The starting design is a helical minibinder of 94 residues, modelled against arsenate reductase from Pseudomonadota. Its second helix supplies most of the interface, with the third helping along one edge.

Target: MITIYGIKNCNSMKKAFDWLAANGIEYHFHDYKKSGIDVATLERWASEAGWKKLLNTQGLTWRGLEESEKQDIDAARAIALMVAKPSLIKRPVIEGGRQLLVGLDESAFAAALKD

Starting binder: SVYLSEEELEKRRKKLRKLQKKQVKIFKKKLKRLEKLNKNSDDEEIDEQLEILKDDIDELFEFEDEEELAKFSNLLYEELKDLEKKIRRKQRKQ

Folding the sequences together gives this model.
Amino acid sequence: MITIYGIKNCNSMKKAFDWLAANGIEYHFHDYKKSGIDVATLERWASEAGWKKLLNTQGLTWRGLEESEKQDIDAARAIALMVAKPSLIKRPVIEGGRQLLVGLDESAFAAALKD
Amino acid sequence: SVYLSEEELEKRRKKLRKLQKKQVKIFKKKLKRLEKLNKNSDDEEIDEQLEILKDDIDELFEFEDEEELAKFSNLLYEELKDLEKKIRRKQRKQ
């Protein structure tokens, strides 16, 4: 079972959905904004991929945080921020392939999801 | 504490949705102009910044509070303005 996580109406998600459809890969979509994301899931992803890889620091949600929220950040604080503001979680995140996929990277998609 | 009727809550939701649609339309139009402007420079760093901004613009639909929407919109406006300046500077040097 392939599960893709993200925010439904984002450009990067549209590209990911289009890639999955073009390659005949069935999936379940988990919308961060509709369903939220729990600490246990983020902790599992962080242990597998590293919390720094999960954290979206390039977008405007990160740039809009108070400096005190960004300084000396660690895994626990990053996970708390991502639960509170799912836009801080990189998208897409894809589970169910050969390894956890974080971010839009079609060559990584092919390696993990195709035979 | 303040009690809001269902009618007042519905009015606030409609106002927010109208504002979101207006702002997304404005910012997407600006971004398309920047994409056209950048095609002549073929700058990969700017292309990456434009892709990130597409996601940021779409995120305007995710806000449920007018004040938070306004703060995010201001950040987005300033970022688009700064990116336009960067693109125009590079074109003048070419």
């Amino acid at each position: 079972m392939i599960t893709i996580y993200g925010i439904k109406n984002c450009n990067s998600m549209k590209k990911a959905f289009d890639w999955l459809a073009a390659n005949g890969i069935e999936y379940h979509f988990h919308d961060y904004k509709k369903s939220g994301i729990d600490v246990a899931t983020l902790e599992r992803w962080a242990s597998e991929a590293g919390w720094k890889k999960l954290l979206n620091t390039q977008g405007l949600t990160w740039r809009g945080l108070e400096e005190s929220e960004k300084q000396d950040i660690d895994a626990a604080r990053a996970i708390a921020l991502m639960v509170a503001k799912p836009s801080l979680i990189k998208r897409p995140v894809i589970e169910g392939g050969r390894q956890l996929l974080v971010g839009l990277d079609e060559s990584a998609f092919a390696a993990a999801l195709k035979d | 504490s303040v009690y809001l009727s269902e009618e007042e809550l519905e009015k606030r939701r409609k106002k927010l949705r109208k504002l979101q649609k207006k702002q997304v339309k404005i910012f997407k139009k600006k971004l398309k102009r920047l994409e056209k402007l950048n095609k002549n420079s073929d700058d990969e760093e700017i292309d990456e910044q434009l892709e990130i901004l597409k996601d940021d613009i779409d995120e305007l639909f995710e806000f449920e509070d007018e004040e938070e929407l306004a703060k995010f919109s201001n950040l987005l406006y300033e970022e688009l303005k700064d990116l336009e300046k960067k693109i125009r500077r590079k074109q003048r040097k070419q």

All structures, and the effect of every edit, are computed predictions rather than measurements.

On helix 2, the binder's D55 hydrogen bonds to the backbone of target N11 and S12 and to the S12 side chain, and forms a salt bridge with target R91. The binder's E59 also reaches R91, while its E51 pairs with target K15. The binder's D56, F72, L76 and E79 gather around target L60, with E79 also bridging to target R63. Below, target residues are labelled as such, and all others are the binder's. Each trial is compared with the parent, the best design so far.

Trial 1, F72W, ranks worse. The larger ring on helix 3 keeps target L60 and reaches target G64, but D55 loses its salt bridge and D56 its hydrogen bond to the target backbone. Accommodating tryptophan may disturb the polar contacts of helix 2.

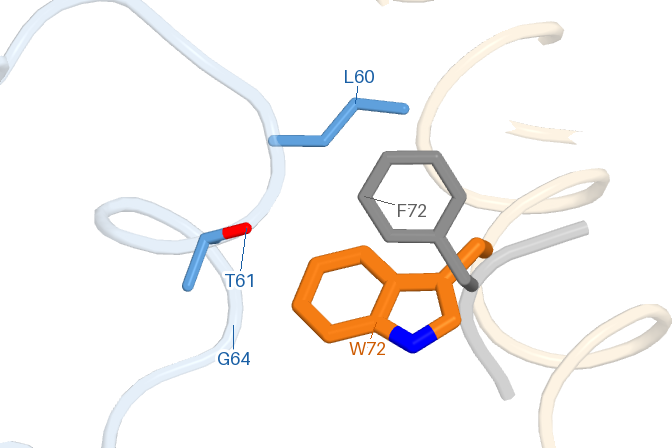
F72W beside target L60, T61 and G64, with the old side chain gray, the new one orange and target residues blue. Dashes in these pictures mark polar contacts in a single prediction; the text follows the consensus of the predictions, so the two can differ.

Trial 2 combines E59Q and F72E, and the predicted effect is strongly negative. No reliable pose emerges. The pair removes the charge that met target R91 and puts an acid where a ring covered target L60. Either could be costly.

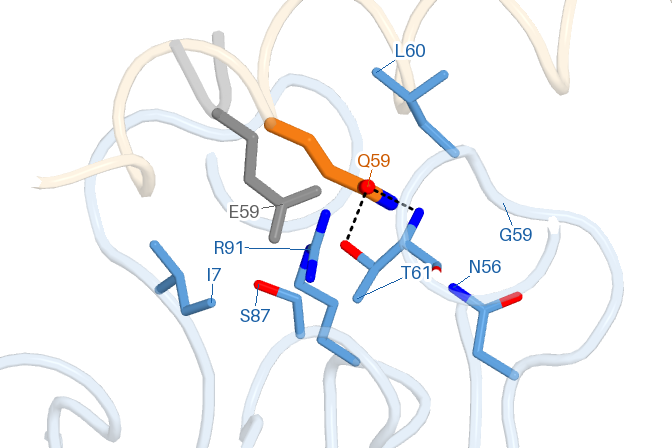
E59Q amid target residues including S87 and R91.

In trial 3, E59S alone is predicted to impair binding. Again the model cannot place the binder with confidence. Glutamate bonded to target S87 and R91, and serine may offer too little reach or packing surface to compensate.

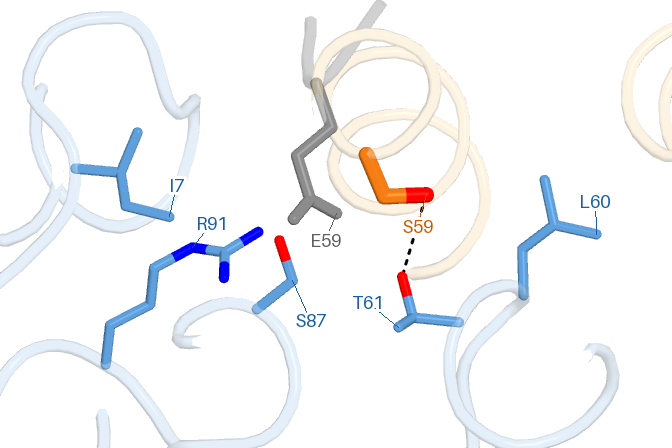
E59S with target I7, L60, T61, S87 and R91.

Trial 4, D58G, ranks far better and becomes the parent. This helix 2 aspartate lay against target N9 and C10 and hydrogen bonded to the backbone of target N11. Glycine only grazes the site, while F61 now packs against target N9 and E51 gives up a hydrogen bond to target N11. Glycine usually destabilizes a helix, so the gain suggests that the aspartate crowded this loop or was costly to bury.

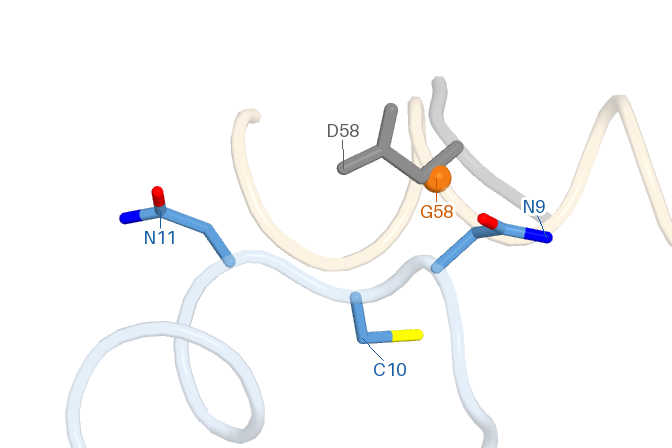
D58G next to target N9, C10 and N11.

Trial 5, E51N with K54R, is predicted to be neutral. The salt bridge from position 51 to target K15 disappears, and arginine makes less contact with target N11 than lysine did. D56 gains a bridge to target R91, which may compensate. The K15 pairing looks dispensable here.

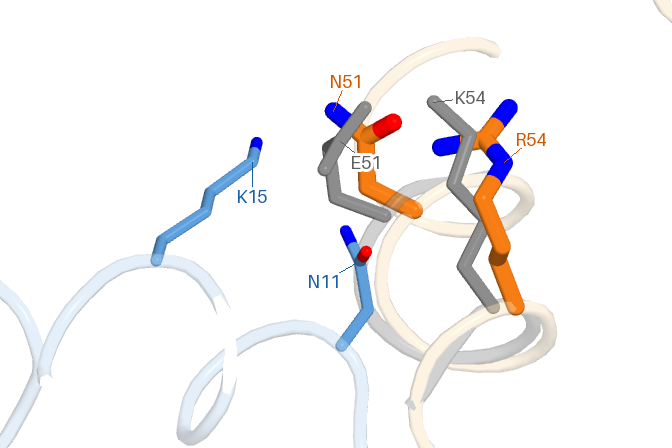
E51N and K54R near target N11 and K15.

Trial 6, F72L, ranks about level with the parent, which stays. Leucine still covers target L60 and also touches target G64, so this position apparently does not require an aromatic ring.

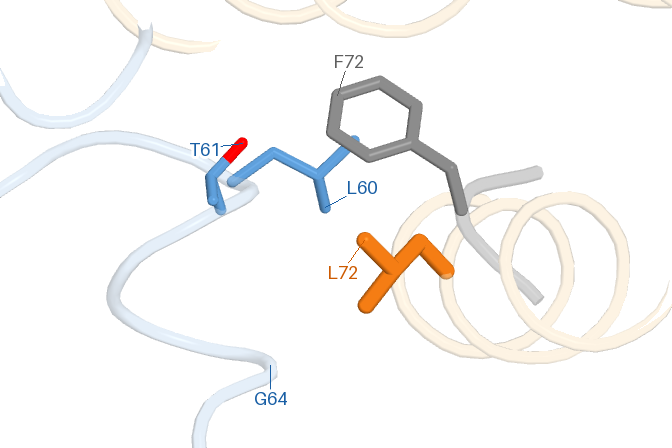
F72L with target L60, T61 and G64.

For trial 7, L53W plus D56L, the predicted effect is strongly negative. Position 53 loses its hold on target L60. L56 packs against target G59, L60 and R63, but cannot supply the aspartate's hydrogen bond to the L60 backbone. The pose shifts, and D55 loses target R91. Added hydrophobic bulk seems a poor exchange here, though neither edit is isolated.

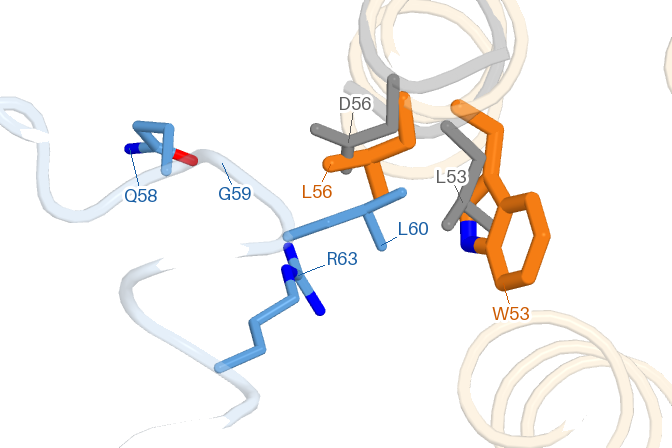
D56L and L53W by target Q58, G59, L60 and R63, with the old binder laid onto the new pose.

Trial 8 pairs F61K with E79D and ranks far worse. K61 still meets target N9, and D79 still bridges to target R63, but both position 79 and L76 lose contact with target L60. Thinner packing around that leucine is one plausible cause, and replacing the ring at 61 with a charge is another.

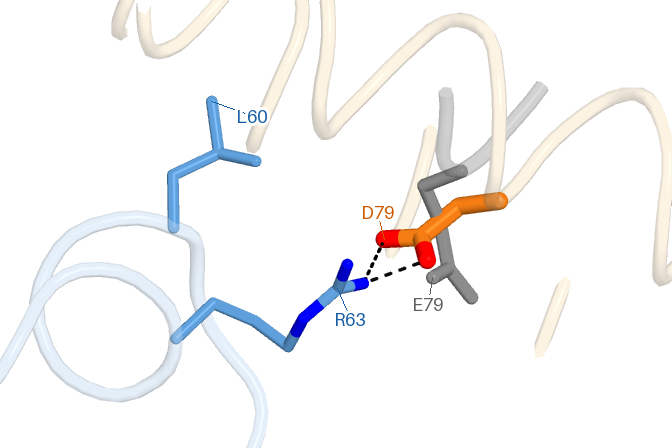
E79D beside target L60 and R63.

Trial 9, E51K and I52L, is predicted to be harmful. Leucine retains the contact with target Q58, while K51 lets go of target K15. Trial 5 lost that bridge harmlessly, so charge repulsion or the altered shape at 52 may matter more than the missing bond.

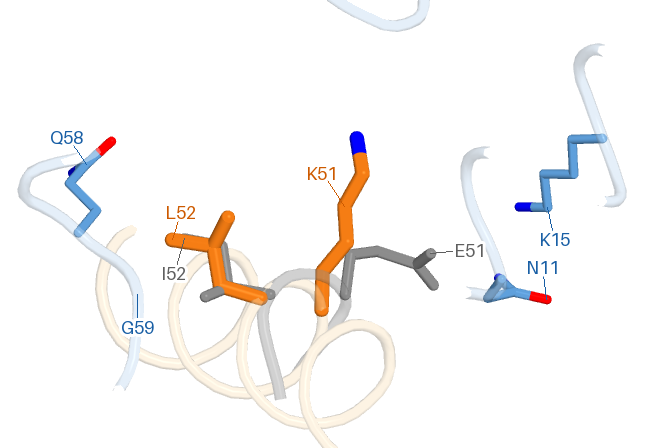
E51K and I52L with target N11, K15, Q58 and G59.

Trial 10 makes E51D and E79L and is predicted to impair binding severely. The shorter D51 no longer holds target K15. L79 rests against target R63 without balancing its charge and leaves target L60, and D82 loses its own bridge to that arginine. Given trial 5, position 79 is the likelier source of the damage.

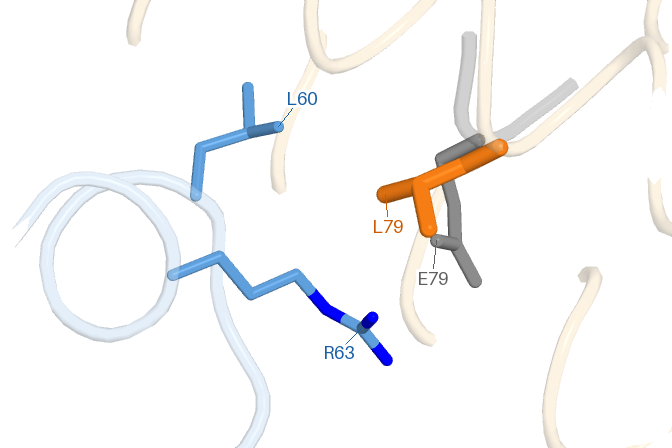
E79L next to target L60 and R63.

Trial 11, E62A with L75T, ranks worse. At the far end of the helix 2 interface, alanine keeps target K33 but gives up packing on target I7 and a hydrogen bond to target N9. T75 does contact target L60, which leucine only brushed. The lost coverage at 62 may outweigh that, although the edits cannot be separated.

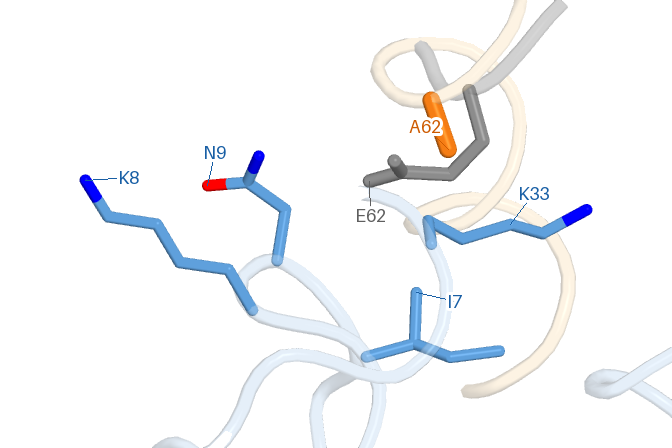
E62A with target I7, K8, N9 and K33.

In trial 12, D55L is predicted to be highly deleterious. The model finds no dependable pose. Leucine is close to aspartate in size, but can neither accept hydrogen bonds from target N11 and S12 nor pair with target R91. Those residues begin a helix, where exposed backbone NH groups make a natural site for a carboxylate.

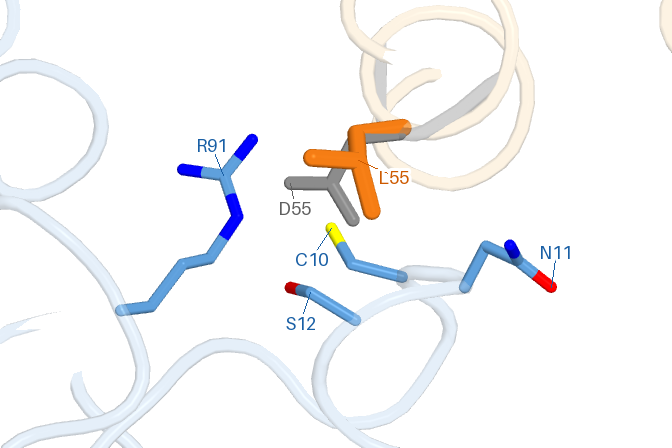
D55L by target C10, N11, S12 and R91, with the variant laid onto the earlier design's pose.

Trial 13, D82S, is predicted to be harmless, with no gain to carry forward. Serine drops the helix 3 salt bridge to target R63. That bridge is probably redundant while E79 serves the same arginine.

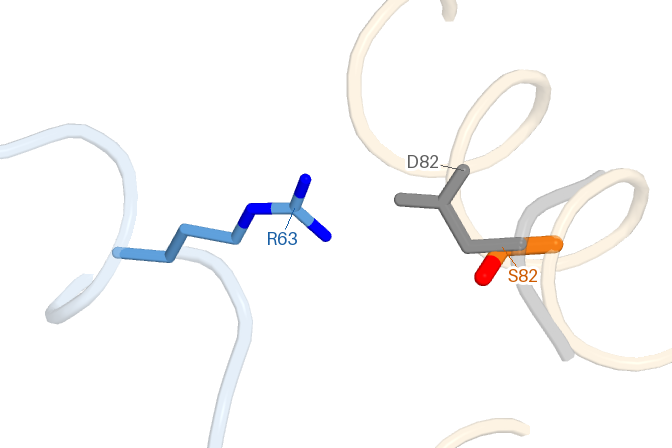
D82S near target R63.

Trial 14 brings E59T and F72Y, which together are predicted to improve binding and form the new parent. Threonine packs against target S87 in place of the glutamate's polar bonds, and tyrosine spans target L60, T61 and G64. D56 gains a bridge to target R63, K71 bonds to the backbone of target G64, and L75 settles against target L60. So position 59 need not be charged. Threonine's methyl group or the accompanying tyrosine could explain the contrast with E59S.

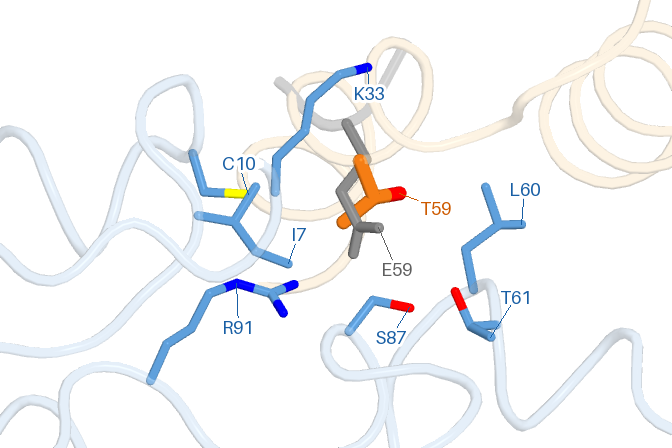
E59T among target residues including T61, S87 and R91.

Trial 15, D55E, leaves the ranking essentially unchanged and is not kept. Glutamate preserves the hydrogen bonds to target N11 and S12 and the bridge to target R91, adding some packing on target C10 and R91. The site appears to tolerate extra length if the carboxylate remains.

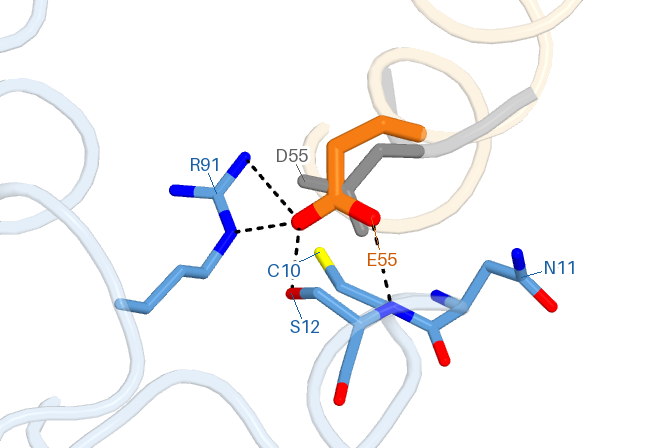
D55E with target C10, N11, S12 and R91.

Trial 16, D55Q with E62F, ranks far worse. Q55 merely rests against target S12, with its hydrogen bonds and salt bridge gone. F62 broadens its position's contacts from target I7 and K33 to include target Y32, P86 and S87. Since the similarly sized glutamate was tolerated at 55, the missing charge is the main suspect, and it may mask any effect of the ring.

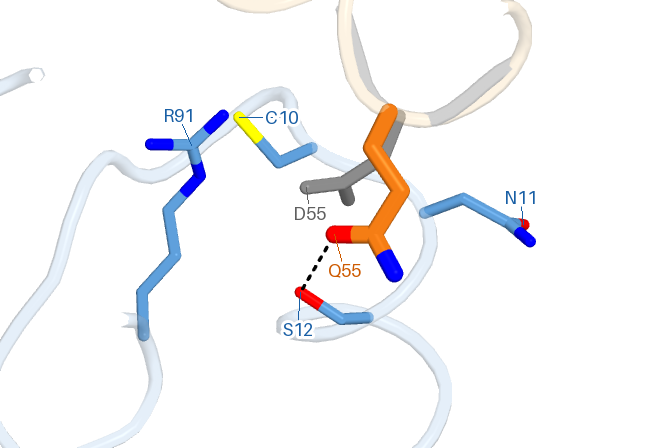
D55Q facing target C10, N11, S12 and R91.

Trial 17, D56W and E62Q, has a strongly negative predicted effect. Q62 keeps the same packing partners. W56 spreads across the target from Q58 to R63 and bonds to the Q58 backbone, but forfeits the L60 backbone bond and the R63 bridge. I52 and L75 also lose contacts, suggesting that the ring displaces its neighbours.

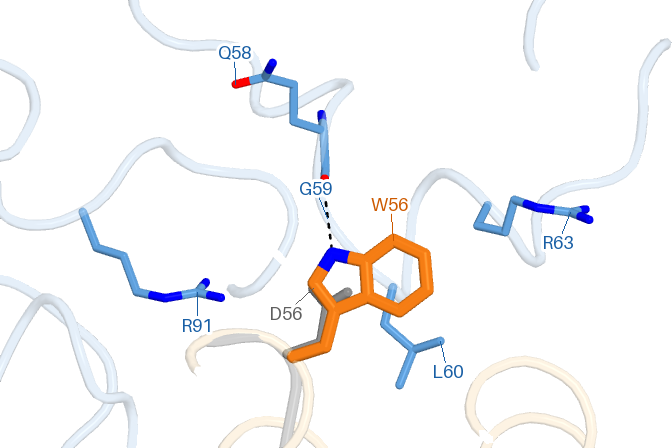
D56W with target Q58, G59, L60, R63 and R91.

Trial 18, D42G with E62M, is predicted to be beneficial, and both edits are carried forward. Position 42 lies in a loop, with no stable target contact before or after. M62 keeps target I7 and K33 and adds target Y32 and P86. A flexible nonpolar chain suits that patch and is the likelier contributor, though an indirect effect of the glycine remains possible.

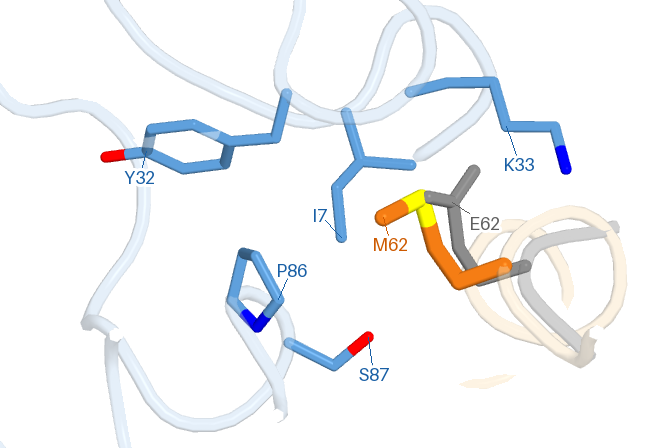
E62M against target I7, Y32, K33, P86 and S87.

Trial 19, D55K plus T59F, ranks far worse. No convincing pose is found. Lysine brings positive charge to the carboxylate's site beside target R91, and phenylalanine may be too large for the space threonine fills by target S87.

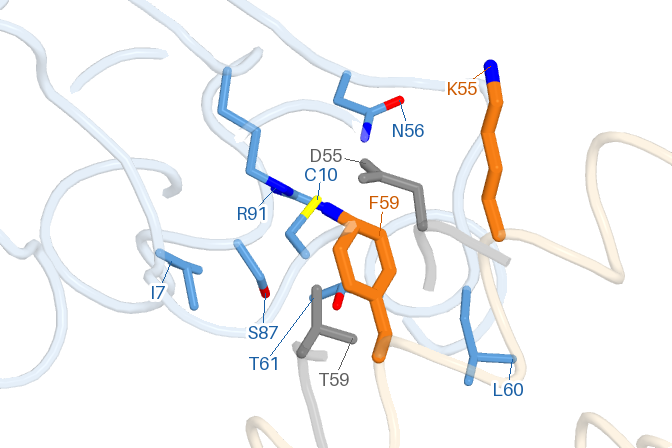
D55K and T59F among target residues including C10, S87 and R91.

The best design is therefore the one from trial 18, carrying D42G, D58G, E59T, E62M and F72Y. It ranks far better than the start, and its interface is predicted with confidence.

Final binder: SVYLSEEELEKRRKKLRKLQKKQVKIFKKKLKRLEKLNKNSGDEEIDEQLEILKDDIGTLFMFEDEEELAKYSNLLYEELKDLEKKIRRKQRKQ

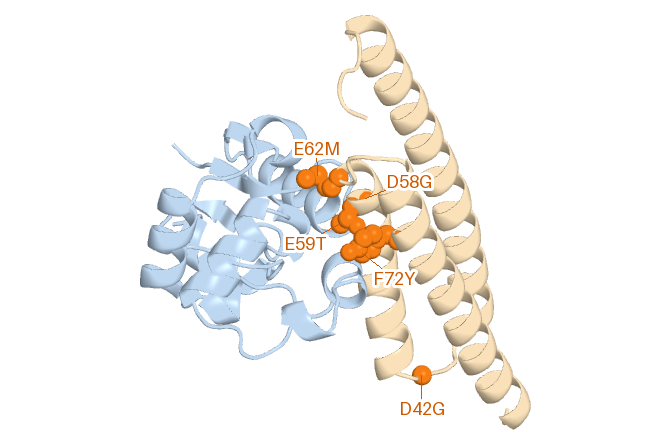
The final complex, with the target pale blue, the binder pale orange and side chains that differ from the start as orange spheres.

For this target, the predictions favor a carboxylate at binder position 55, either aspartate or glutamate, to engage target N11, S12 and R91. They also favor keeping D56 and E79 around target L60 and R63, although replacements there were only tried in pairs. Glycine is strongly preferred to aspartate at 58, beside target N9 and C10. Threonine at 59 does well together with tyrosine at 72, and methionine at 62 appears to suit the patch around target I7, Y32 and P86. Target L60 is best covered by moderately sized, largely nonpolar side chains at 72, 75 and 76, while the outer salt bridges from E51 and D82 look optional. The changes to avoid are an uncharged or positive residue at 55, serine alone at 59, tryptophan at 72 and, more tentatively, hydrophobic bulk at 56.